The starting design is a 114-residue nanobody against a DUF2797 domain-containing protein from Streptomyces, and it meets the target with all three CDR loops and part of its framework. Every structure and every change in binding described here is a computed prediction, and none has been measured.

Target sequence: MAADTYADDPRPYRVYLAWFGPGLVKVGITGVAREGVRLLEQGALAYCWLGQGPLMAARRAEEVVRHGLGVPDRIPYARKRAARAGGGDCRSELERVHGAARKVPGWPETLEPLPDEVVEHGAVFGLPLPYGGLVRGLRDGAVLVGTVRGVAGPDVHLDVAGEPATVVLDTRRLAGWCLAGVGEDAVTTAGLVERVEEGGEQGELF

Starting design: QVQLQESGGGLVQAGGSLRLSCAASGSVSFILMMGWYRQAPGKQREFVAISLLPYNYLAGSVKGRFTISRDNAKNTVYLQMNSLEPEDTAVYYCNVLLNDVEYWGQGTQVTVSA

Predicted complex (target, then binder):
Amino acid sequence: MAADTYADDPRPYRVYLAWFGPGLVKVGITGVAREGVRLLEQGALAYCWLGQGPLMAARRAEEVVRHGLGVPDRIPYARKRAARAGGGDCRSELERVHGAARKVPGWPETLEPLPDEVVEHGAVFGLPLPYGGLVRGLRDGAVLVGTVRGVAGPDVHLDVAGEPATVVLDTRRLAGWCLAGVGEDAVTTAGLVERVEEGGEQGELF
Amino acid sequence: QVQLQESGGGLVQAGGSLRLSCAASGSVSFILMMGWYRQAPGKQREFVAISLLPYNYLAGSVKGRFTISRDNAKNTVYLQMNSLEPEDTAVYYCNVLLNDVEYWGQGTQVTVSA
């Protein structure tokens, strides 16, 4: 690599491929200083790096992968959540897309290629995480009591007394709420949990 | 707005220990991911540790010497640093992600003398 001012930038960018389940691969960009934290935030079940370089090279590579391979830059969150029930071969899918990306015309020359080393998040998240309920009925004074089964992206998967399946709390829904601890004898407020089909949300929302 | 306040940095001899803390305040709800990065002089900022319920993840260079913990009632994350080496000298930054917005602390200096 030629030594220039951009090469010394404390925040160079990486292009990633993230796998969310069978057939669910997306492309994206993150700062190198974050390492893989962006992929934890998104709930990616596995990922690999395509390359590293200046922002405009990373953006170009993302565009090349999106248009040349049909790999999206986003996946609907309900599909991500449903896929946590397990299955699929993340390594095979990621390696195939990684290999194909380098052959698409228009690849930026200033993006340093990175090997197709796959990182898996299954143990970190506590997969598999099927679910059958969602926290929906937040209101002033509501109480939620549960045991954490696992965490993926913004979601906390809980065992809640009185619920037949694990329950997902999307922590983004807590924005703007003041939270307080409760006593050990507290019980979950009736009506906070909306039951759903295993591994999915209501079909009309999709 | 979320504000982050680090504390606990300082000068310590090699082999010693320090405990950093970072308290989040302001318009704060539940913070799922809280962590630490560091930046040595003339080097790029690097990941140190992240607390993610129910798990913690540490960089390989500090695994076994550092531990991360949190007090969710206080929205505070801690970094216990043991067996410190001169190579651990850096400014340590608190980092949180809340509602897709990334927040950084001002940093606290840790200096490890030989």
């Amino acid at each position: 690599m030629a030594a220039d001012t951009y090469a010394d930038d404390p925040r160079p960018y990486r292009v990633y491929l993230a796998w969310f389940g069978p057939g669910l691969v997306k492309v994206g960009i993150t700062g190198v200083a974050r390492e893989g934290v962006r992929l934890l935030e998104q709930g990616a079940l596995a990922y690999c790096w395509l390359g590293q370089g200046p922002l405009m090279a990373a953006r170009r590579a993302e565009e090349v992968v999106r248009h040349g391979l049909g790999v999206p830059d986003r996946i609907p969150y309900a599909r991500k959540r449903a896929a946590r029930a397990g299955g699929g071969d993340c390594r095979s899918e990621l390696e195939r897309v990684h290999g194909a990306a380098r052959k698409v015309p228009g690849w930026p020359e200033t993006l340093e290629p990175l090997p197709d080393e796959v990182v898996e998040h299954g143990a970190v998240f506590g997969l598999p995480l099927p679910y059958g309920g969602l926290v929906r009925g937040l209101r002033d004074g509501a109480v939620l009591v549960g045991t954490v089964r696992g965490v993926a992206g913004p979601d906390v998967h809980l065992d809640v007394a009185g619920e037949p399946a694990t329950v997902v709390l999307d922590t983004r829904r807590l924005a703007g709420w003041c939270l307080a601890g409760v006593g050990e004898d507290a019980v979950t407020t009736a009506g906070l949990v909306e039951r759903v089909e295993e591994g999915g949300e209501q079909g009309e929302l999709f | 707005q979320v504000q982050l306040q680090e504390s606990g940095g300082g000068l310590v001899q090699a082999g010693g220990s320090l405990r950093l803390s970072c308290a989040a305040s302001g318009s704060v709800s539940f913070i799922l991911m809280m962590g630490w990065y560091r930046q040595a002089p003339g080097k790029q900022r690097e990941f140190v540790a992240i607390s993610l319920l129910p798990y913690n993840y540490l960089a390989g260079s500090v695994k076994g010497r550092f531990t991360i913990s949190r007090d969710n009632a206080k929205n505070t994350v801690y970094l216990q640093m043991n067996s410190l080496e001169p190579e651990d000298t850096a400014v340590y930054y608190c980092n949180v992600l809340l509602n897709d917005v990334e927040y950084w602390g001002q940093g606290t200096q840790v200096t490890v003398s030989a």

Residues are numbered sequentially along each chain, without an antibody scheme. In CDR1, Ser29 and Phe30 lie against target Leu174, Phe30 also meets target Thr171, Leu32 covers target Val151 and Pro154, and Met33 reaches target Leu40 and Glu41. CDR2 sets Ile50, Leu52, Pro54 and Tyr55 on a hydrophobic surface formed by target Val37, Val124, Phe125, Val148 and Val151. Framework Tyr37 and Phe47 rest on the target stretch from Ala33 to Val37. CDR3 touches target Glu41 and Ala175, and its Glu102 forms a salt bridge with target Arg34.

The first variant, Leu97→Phe/Asn99→Phe, leaves predicted binding about the same. Position 97 touches target Glu41 with either side chain, while Phe99 spreads from target Ala175 onto Thr171, Arg172 and Leu174. Covering more surface brings no evident gain here, and the starting design remains the current lead.

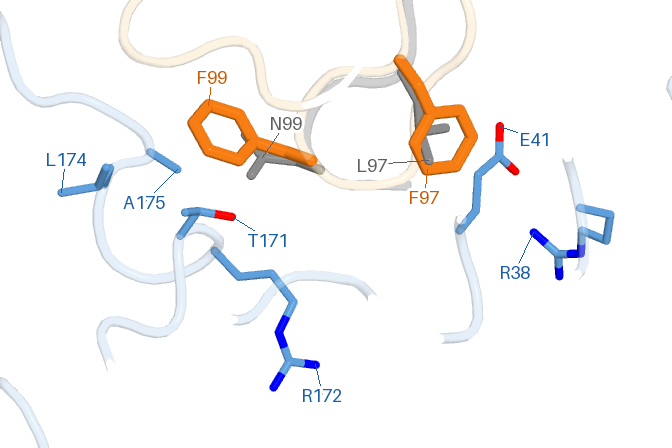
Leu97→Phe/Asn99→Phe with target Glu41, Thr171, Arg172, Leu174 and Ala175; in close-ups, old side chains are gray, new ones orange and target residues blue. These views use one predicted model apiece and draw its polar contacts as dashes; the text goes by what most predictions agree on, which may be fewer bonds.

Leu52→Tyr/Asp100→Gly is predicted to bind more tightly. In CDR2, Tyr52 keeps the leucine's contact with target Val151, adds target Phe125, and hydrogen-bonds to the target backbone at Ala152 and Gly153. A ring tipped with a hydroxyl plausibly suits this hydrophobic patch edged by exposed backbone. In CDR3, glycine gives up only a marginal contact with target Arg172. The two effects cannot be separated, and both edits are carried forward.

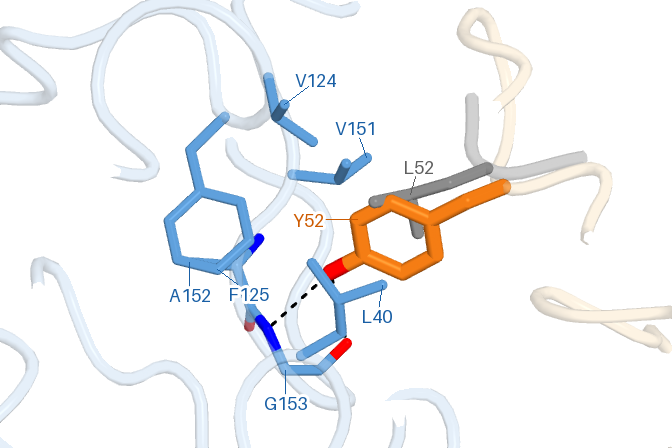
Leu52→Tyr with target Phe125, Val151, Ala152 and Gly153.

Tyr52→Asn/Gly100→Tyr comes out far behind in the prediction and is dropped. The variant cannot be placed reliably on the target, so its contacts are unknown. Asparagine may be too short to replace the tyrosine's packing and hydrogen bonds, and a large ring at position 100 may disturb CDR3.

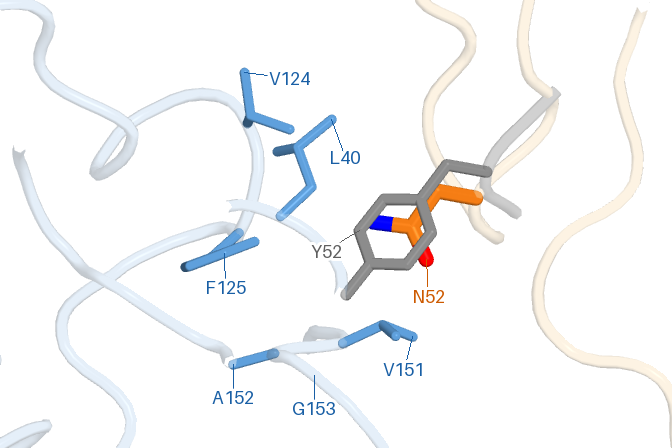
Tyr52→Asn with target Phe125, Val151, Ala152 and Gly153.

Leu53→Phe/Tyr57→Lys, both in CDR2, gives a better predicted binder. Leu53 only grazes target Val151, whereas Phe53 settles on target Val148. Tyr57 has no consistent partner, but Lys57 lies along target Glu35 and hydrogen-bonds to its backbone, putting a positive charge near an acidic residue. These gains appear to outweigh the lost contact between binder Met33 and target Leu40, and the variant becomes the current lead.

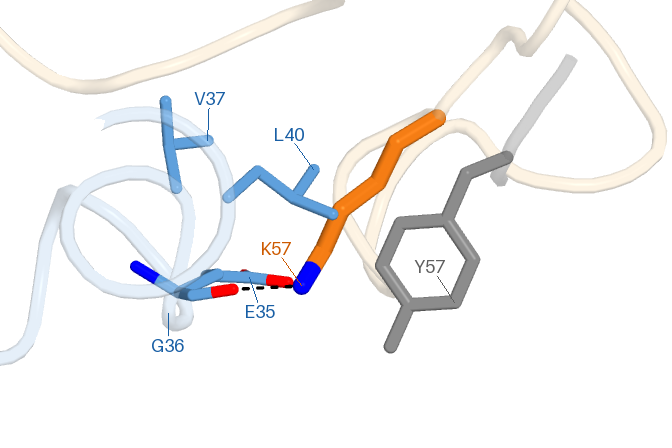
Tyr57→Lys with target Glu35, Gly36, Val37 and Leu40.

Val28→Ala/Tyr52→Leu/Ala59→Val is predicted to weaken binding greatly and is not kept. No dependable pose emerges. In the current lead, Val28 and Ala59 only brush the target, while Tyr52 sits among target Leu40, Phe125, Val151 and Gly153. Losing the tyrosine is therefore a likely cause, although the starting design docks with leucine here, so the surrounding edits probably matter too.

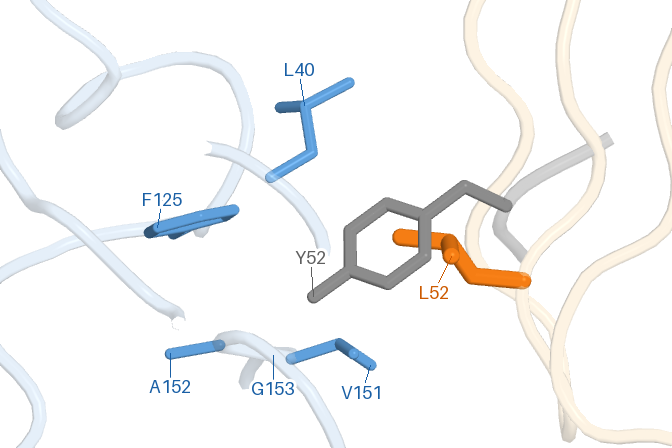
Tyr52→Leu with target Leu40, Phe125, Val151 and Gly153.

With Phe30→Tyr/Tyr52→Trp, the nanobody is a much poorer predicted binder, and the current lead stands. Its placement is too uncertain to read contacts from. Tryptophan is bulkier than tyrosine and lacks the hydroxyl that can reach target Gly153, while Tyr30 adds a polar group to a ring that rests on target Thr171. Either could spoil the fit, even though both positions stay aromatic.

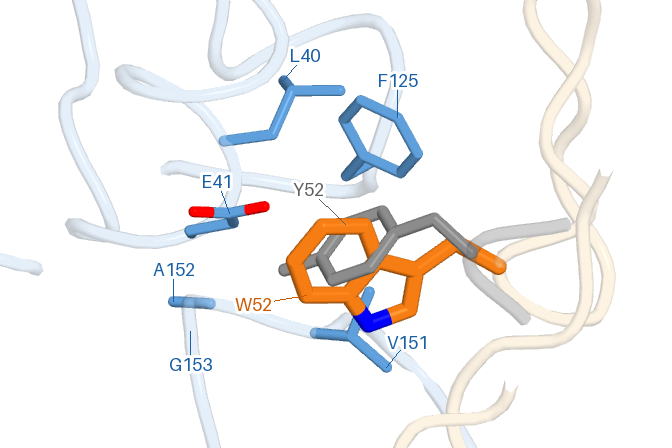
Tyr52→Trp with target Leu40, Glu41, Phe125, Val151 and Gly153.

Tyr52→Arg/Leu97→Tyr is predicted to bind far more weakly and is set aside. Again there is no trustworthy pose. Arginine would bring a charge into the largely nonpolar site around target Phe125 and Val151, and Tyr97 might crowd target Glu41, though phenylalanine was tolerated there in the first variant.

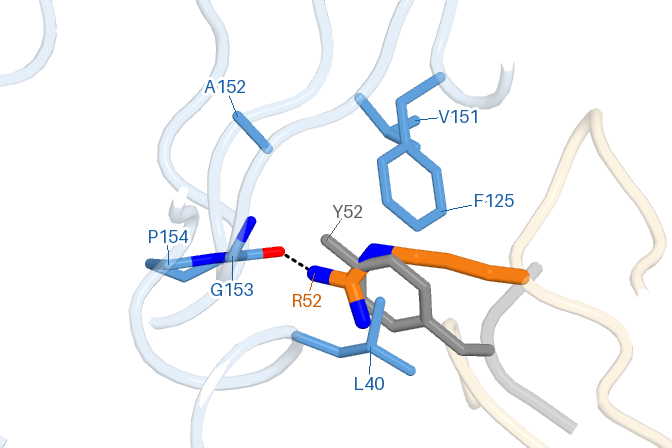
Tyr52→Arg with target Leu40, Phe125, Val151 and Gly153.

Ser27→Thr/Ala59→Lys comes out about level in the prediction, so neither edit is kept. Position 27 skims target Gly176 before and after. Lys59 gains a salt bridge to target Glu35, but binder Phe47 loses a backbone hydrogen bond with target Ala33. The two may cancel, or the salt bridge may be worth little in competition with water.

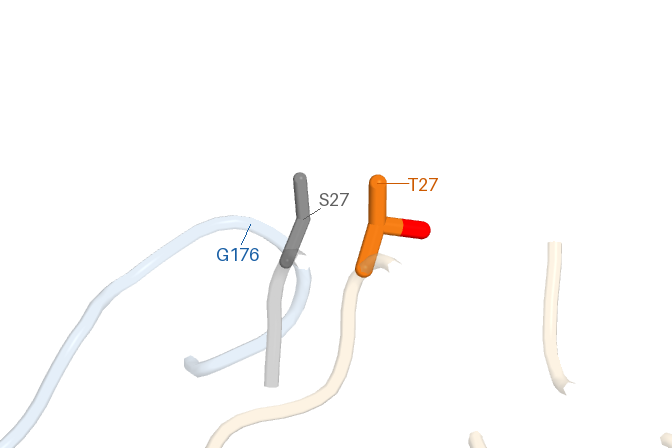
Ser27→Thr with target Gly176.

Phe30→Leu/Phe53→Gly makes little difference to predicted binding, and the current lead is unchanged. Leu30 touches target Thr171 and Leu174, suggesting that an aliphatic side chain can serve here. Gly53 gives up target Val148, and binder Leu32 leaves target Val151. In possible compensation, Met33 regains target Leu40 and Tyr52 regains its hydrogen bond to target Ala152.

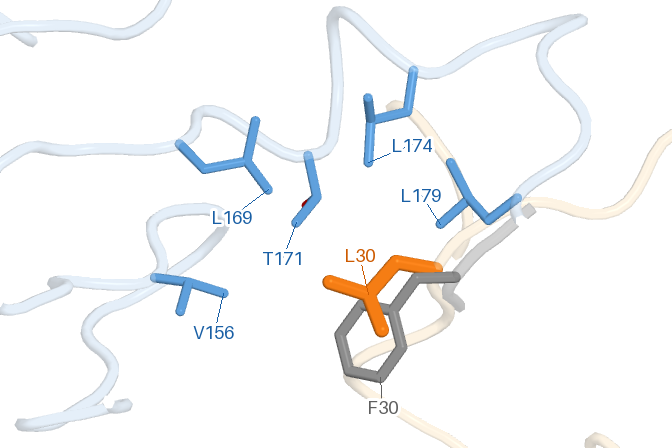
Phe30→Leu with target Val156, Leu169, Thr171, Leu174 and Leu179.

Ser29→Ala/Glu102→Asp is predicted to strengthen binding. Ser29 hydrogen-bonds to the target backbone at Leu174 and Trp177, whereas Ala29 nestles against both residues and target Leu179, a nonpolar setting that seems to suit a methyl group. Glu102 by now lies near the like charge of target Glu41, and the shorter Asp102 pairs with target Arg34 instead, probably easing repulsion. The backbone of binder Gly100 also gains a hydrogen bond to target Glu41, though Leu32 and Phe47 each lose some contact. Both edits join the current lead.

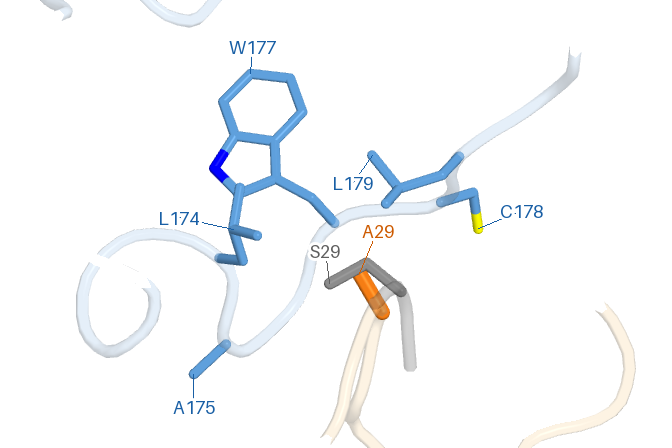
Ser29→Ala with target Leu174, Trp177 and Leu179.

Tyr52→Arg/Asp102→Glu falls far behind in the prediction and is discarded. Arg52 still hydrogen-bonds to target Gly153 but loses the ring's packing on target Leu40, Phe125 and Val151, and Glu102 fails to hold target Arg34. The binder shifts, pulling Phe30 off target Thr171 and Leu32 off target Pro154. Keeping the hydrogen bond is apparently not enough to offset these losses.

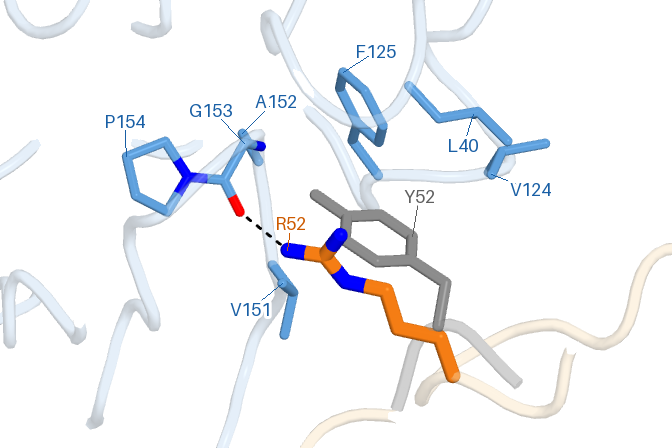
Tyr52→Arg with target Leu40, Val124, Phe125, Val151, Gly153 and Pro154.

Leu32→Asn/Tyr52→Met yields a far poorer predicted binder and goes no further. Asn32 trades hydrophobic contact with target Pro154 and Val156 for a hydrogen bond to the backbone of target Gly153. Of the tyrosine's partners, Met52 retains only target Leu40, and the salt bridge from Asp102 to target Arg34 also disappears. The new polar contact probably cannot repay so much lost packing.

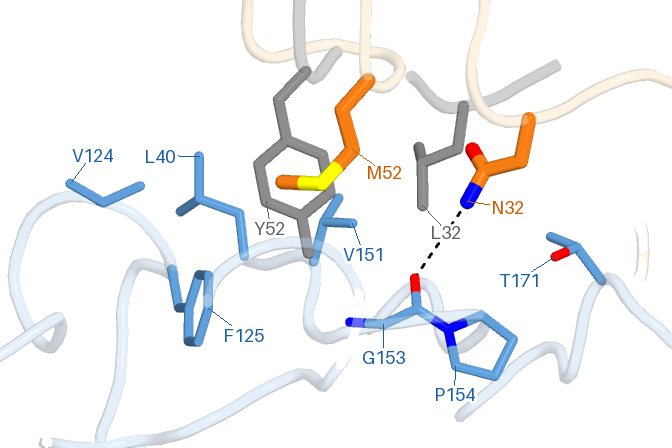
Leu32→Asn/Tyr52→Met with target Leu40, Phe125, Val151, Gly153 and Pro154.

For Ala29→Leu/Asp102→Leu, the prediction is much weaker binding, and the current lead stays. Leu29 meets target Leu179 and Ala180 but leaves Leu174 and Trp177, while Leu102 cannot pair with target Arg34. The pose moves, and binder Ile50 comes off target Val37. Excess bulk at position 29, the missing charge at 102, or both may be responsible.

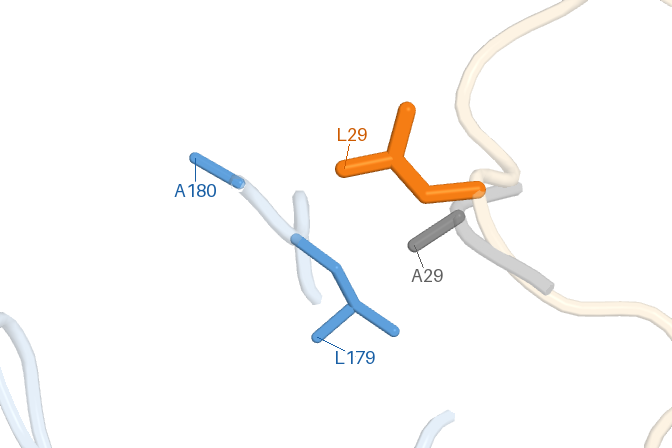
Ala29→Leu with target Leu179 and Ala180, the old binder laid onto the new pose.

Pro54→Leu/Asn56→Thr comes out ahead in the prediction and becomes the current lead. Neither new side chain holds a steady contact, and the proline's contact with target Val151 is lost, so the edited residues' own contacts do not explain the gain. Removing proline may let CDR2 rearrange: Phe53 now reaches target Val151 and Lys57 forms a salt bridge with target Glu35, although Tyr52 leaves target Leu40.

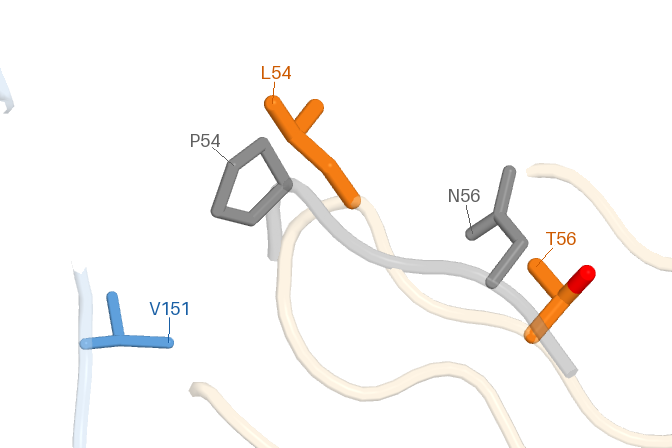
Pro54→Leu/Asn56→Thr with target Val151.

Met33→Arg/Ile50→Leu/Tyr52→Thr is predicted to bind more tightly. Arg33 replaces methionine's packing on target Val37, Leu40 and Glu41 with a salt bridge to that glutamate. Leu50 keeps target Val37, and Thr52 only grazes target Val151. The binder shifts so that Leu54 reaches target Phe125, and framework Glu46 and Phe47 gain target Ala33 and Arg34 respectively, while Ala29 leaves target Trp177 and Phe53 leaves target Val148. The tyrosine may be dispensable here because Leu54 takes over part of its patch and Arg33 supplies a new anchor. All three edits are carried forward, with no way to credit one alone.

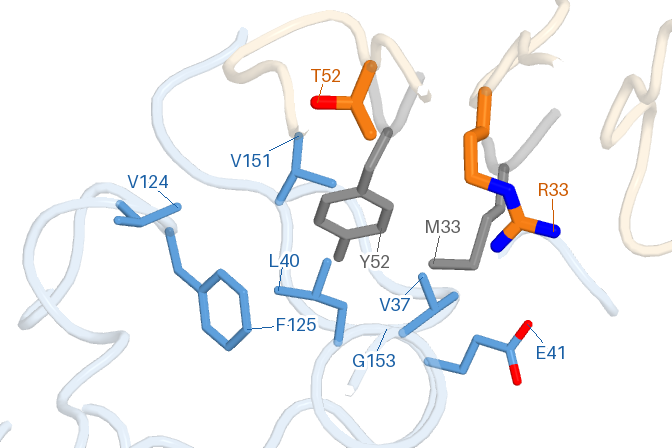
Met33→Arg/Tyr52→Thr with target Val37, Leu40, Glu41, Phe125 and Val151.

Phe30→Glu/Tyr55→His/Gly100→Arg is predicted to weaken binding sharply and is not retained. The nanobody adopts a different pose, with Glu30 and Arg100 at target Lys103 and His55 on target Gly70 and Val71. In the current lead, Phe30 covers target Thr171 and Leu174, Tyr55 lies among target Leu40, Val124, Phe125 and Val151, and Gly100 bonds backbone to backbone with target Thr171. Charged or more polar replacements plausibly suit these close contacts poorly.

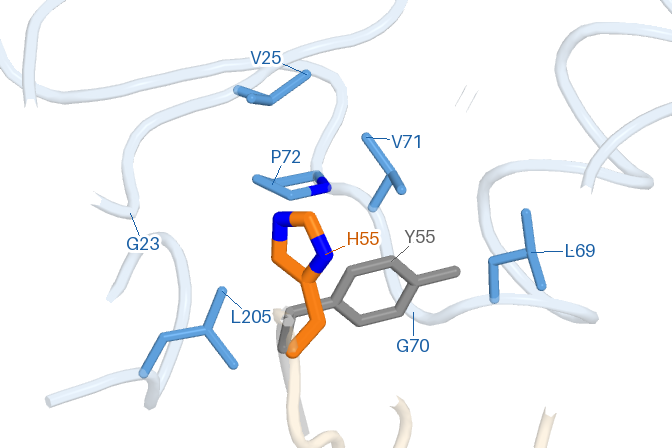
Tyr55→His with target Leu69, Gly70, Val71 and Pro72, the old binder laid onto the new pose.

Leu32→Ile/Asn99→Asp is a much poorer predicted binder, and neither edit is kept. Ile32 holds target Pro154 and exchanges target Val151 for Val156 and Thr171. Asn99 rests on target Leu174 and hydrogen-bonds to the target backbone at Ala175 and Trp177, whereas Asp99 makes only glancing contacts, perhaps because a carboxylate cannot donate a hydrogen bond as the amide can. Binder Arg33 also loses its salt bridge to target Glu41, and either edit could contribute.

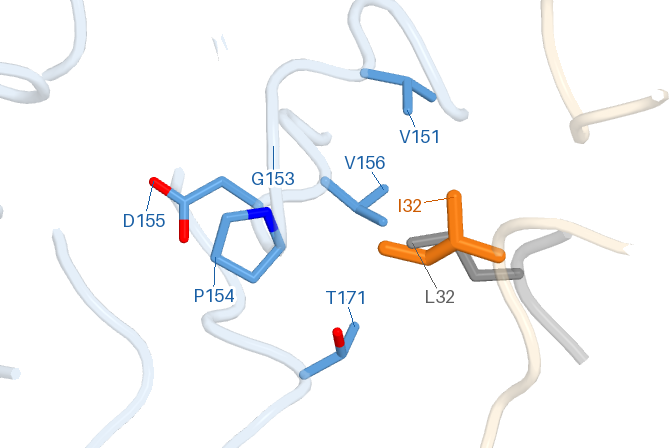
Leu32→Ile with target Val151, Pro154, Val156 and Thr171.

The best design overall carries Ser29→Ala/Met33→Arg/Ile50→Leu/Leu52→Thr/Leu53→Phe/Pro54→Leu/Asn56→Thr/Tyr57→Lys/Asp100→Gly/Glu102→Asp. It comes out far ahead of the starting design in the prediction, and its interface is modelled with confidence.

Final design: QVQLQESGGGLVQAGGSLRLSCAASGSVAFILRMGWYRQAPGKQREFVALSTFLYTKLAGSVKGRFTISRDNAKNTVYLQMNSLEPEDTAVYYCNVLLNGVDYWGQGTQVTVSA

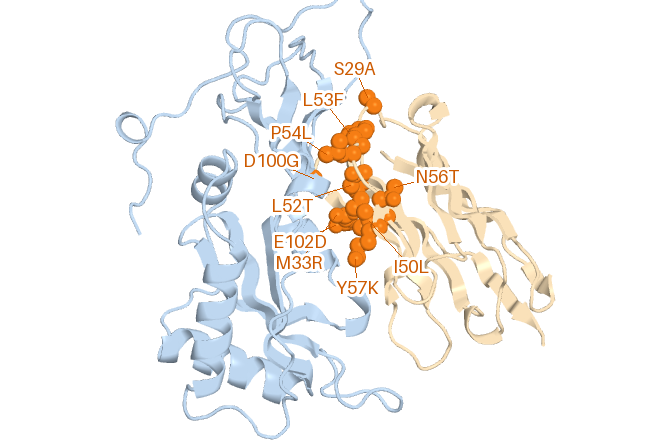
The whole final complex, with the target pale blue, the binder pale orange and the side chains that differ from the start as orange spheres.

Against this target, the predictions favor hydrophobic cover on two patches. Binder Leu32, Leu54 and Tyr55 cover the surface around target Leu40, Phe125, Val151 and Pro154, with Leu50 nearby on target Val37. A small residue at binder position 29 and a nonpolar one at 30 suit the patch at target Thr171, Leu174 and Leu179. Around these, the favored polar contacts are Arg33 with target Glu41, Lys57 with target Glu35, and Asn99 and Gly100 with the target backbone at Thr171, Ala175 and Trp177. Framework Tyr37 and Phe47 also engage the target around Arg34. Asp102 pairs with that arginine when introduced, though it is not among the final design's main contacts.

Variants with a more polar residue at binder position 30, 32 or 55, more bulk at 29 or 100, or an acid at 99 all fare badly in the predictions, although each carries other edits that may share the blame. Position 52 depends on its surroundings. The predictions favor keeping tyrosine while it spans target Phe125 and the Gly153 backbone, and its only favorable replacement is threonine alongside Arg33 and Leu50, in a shifted pose where Leu54 helps cover the same patch.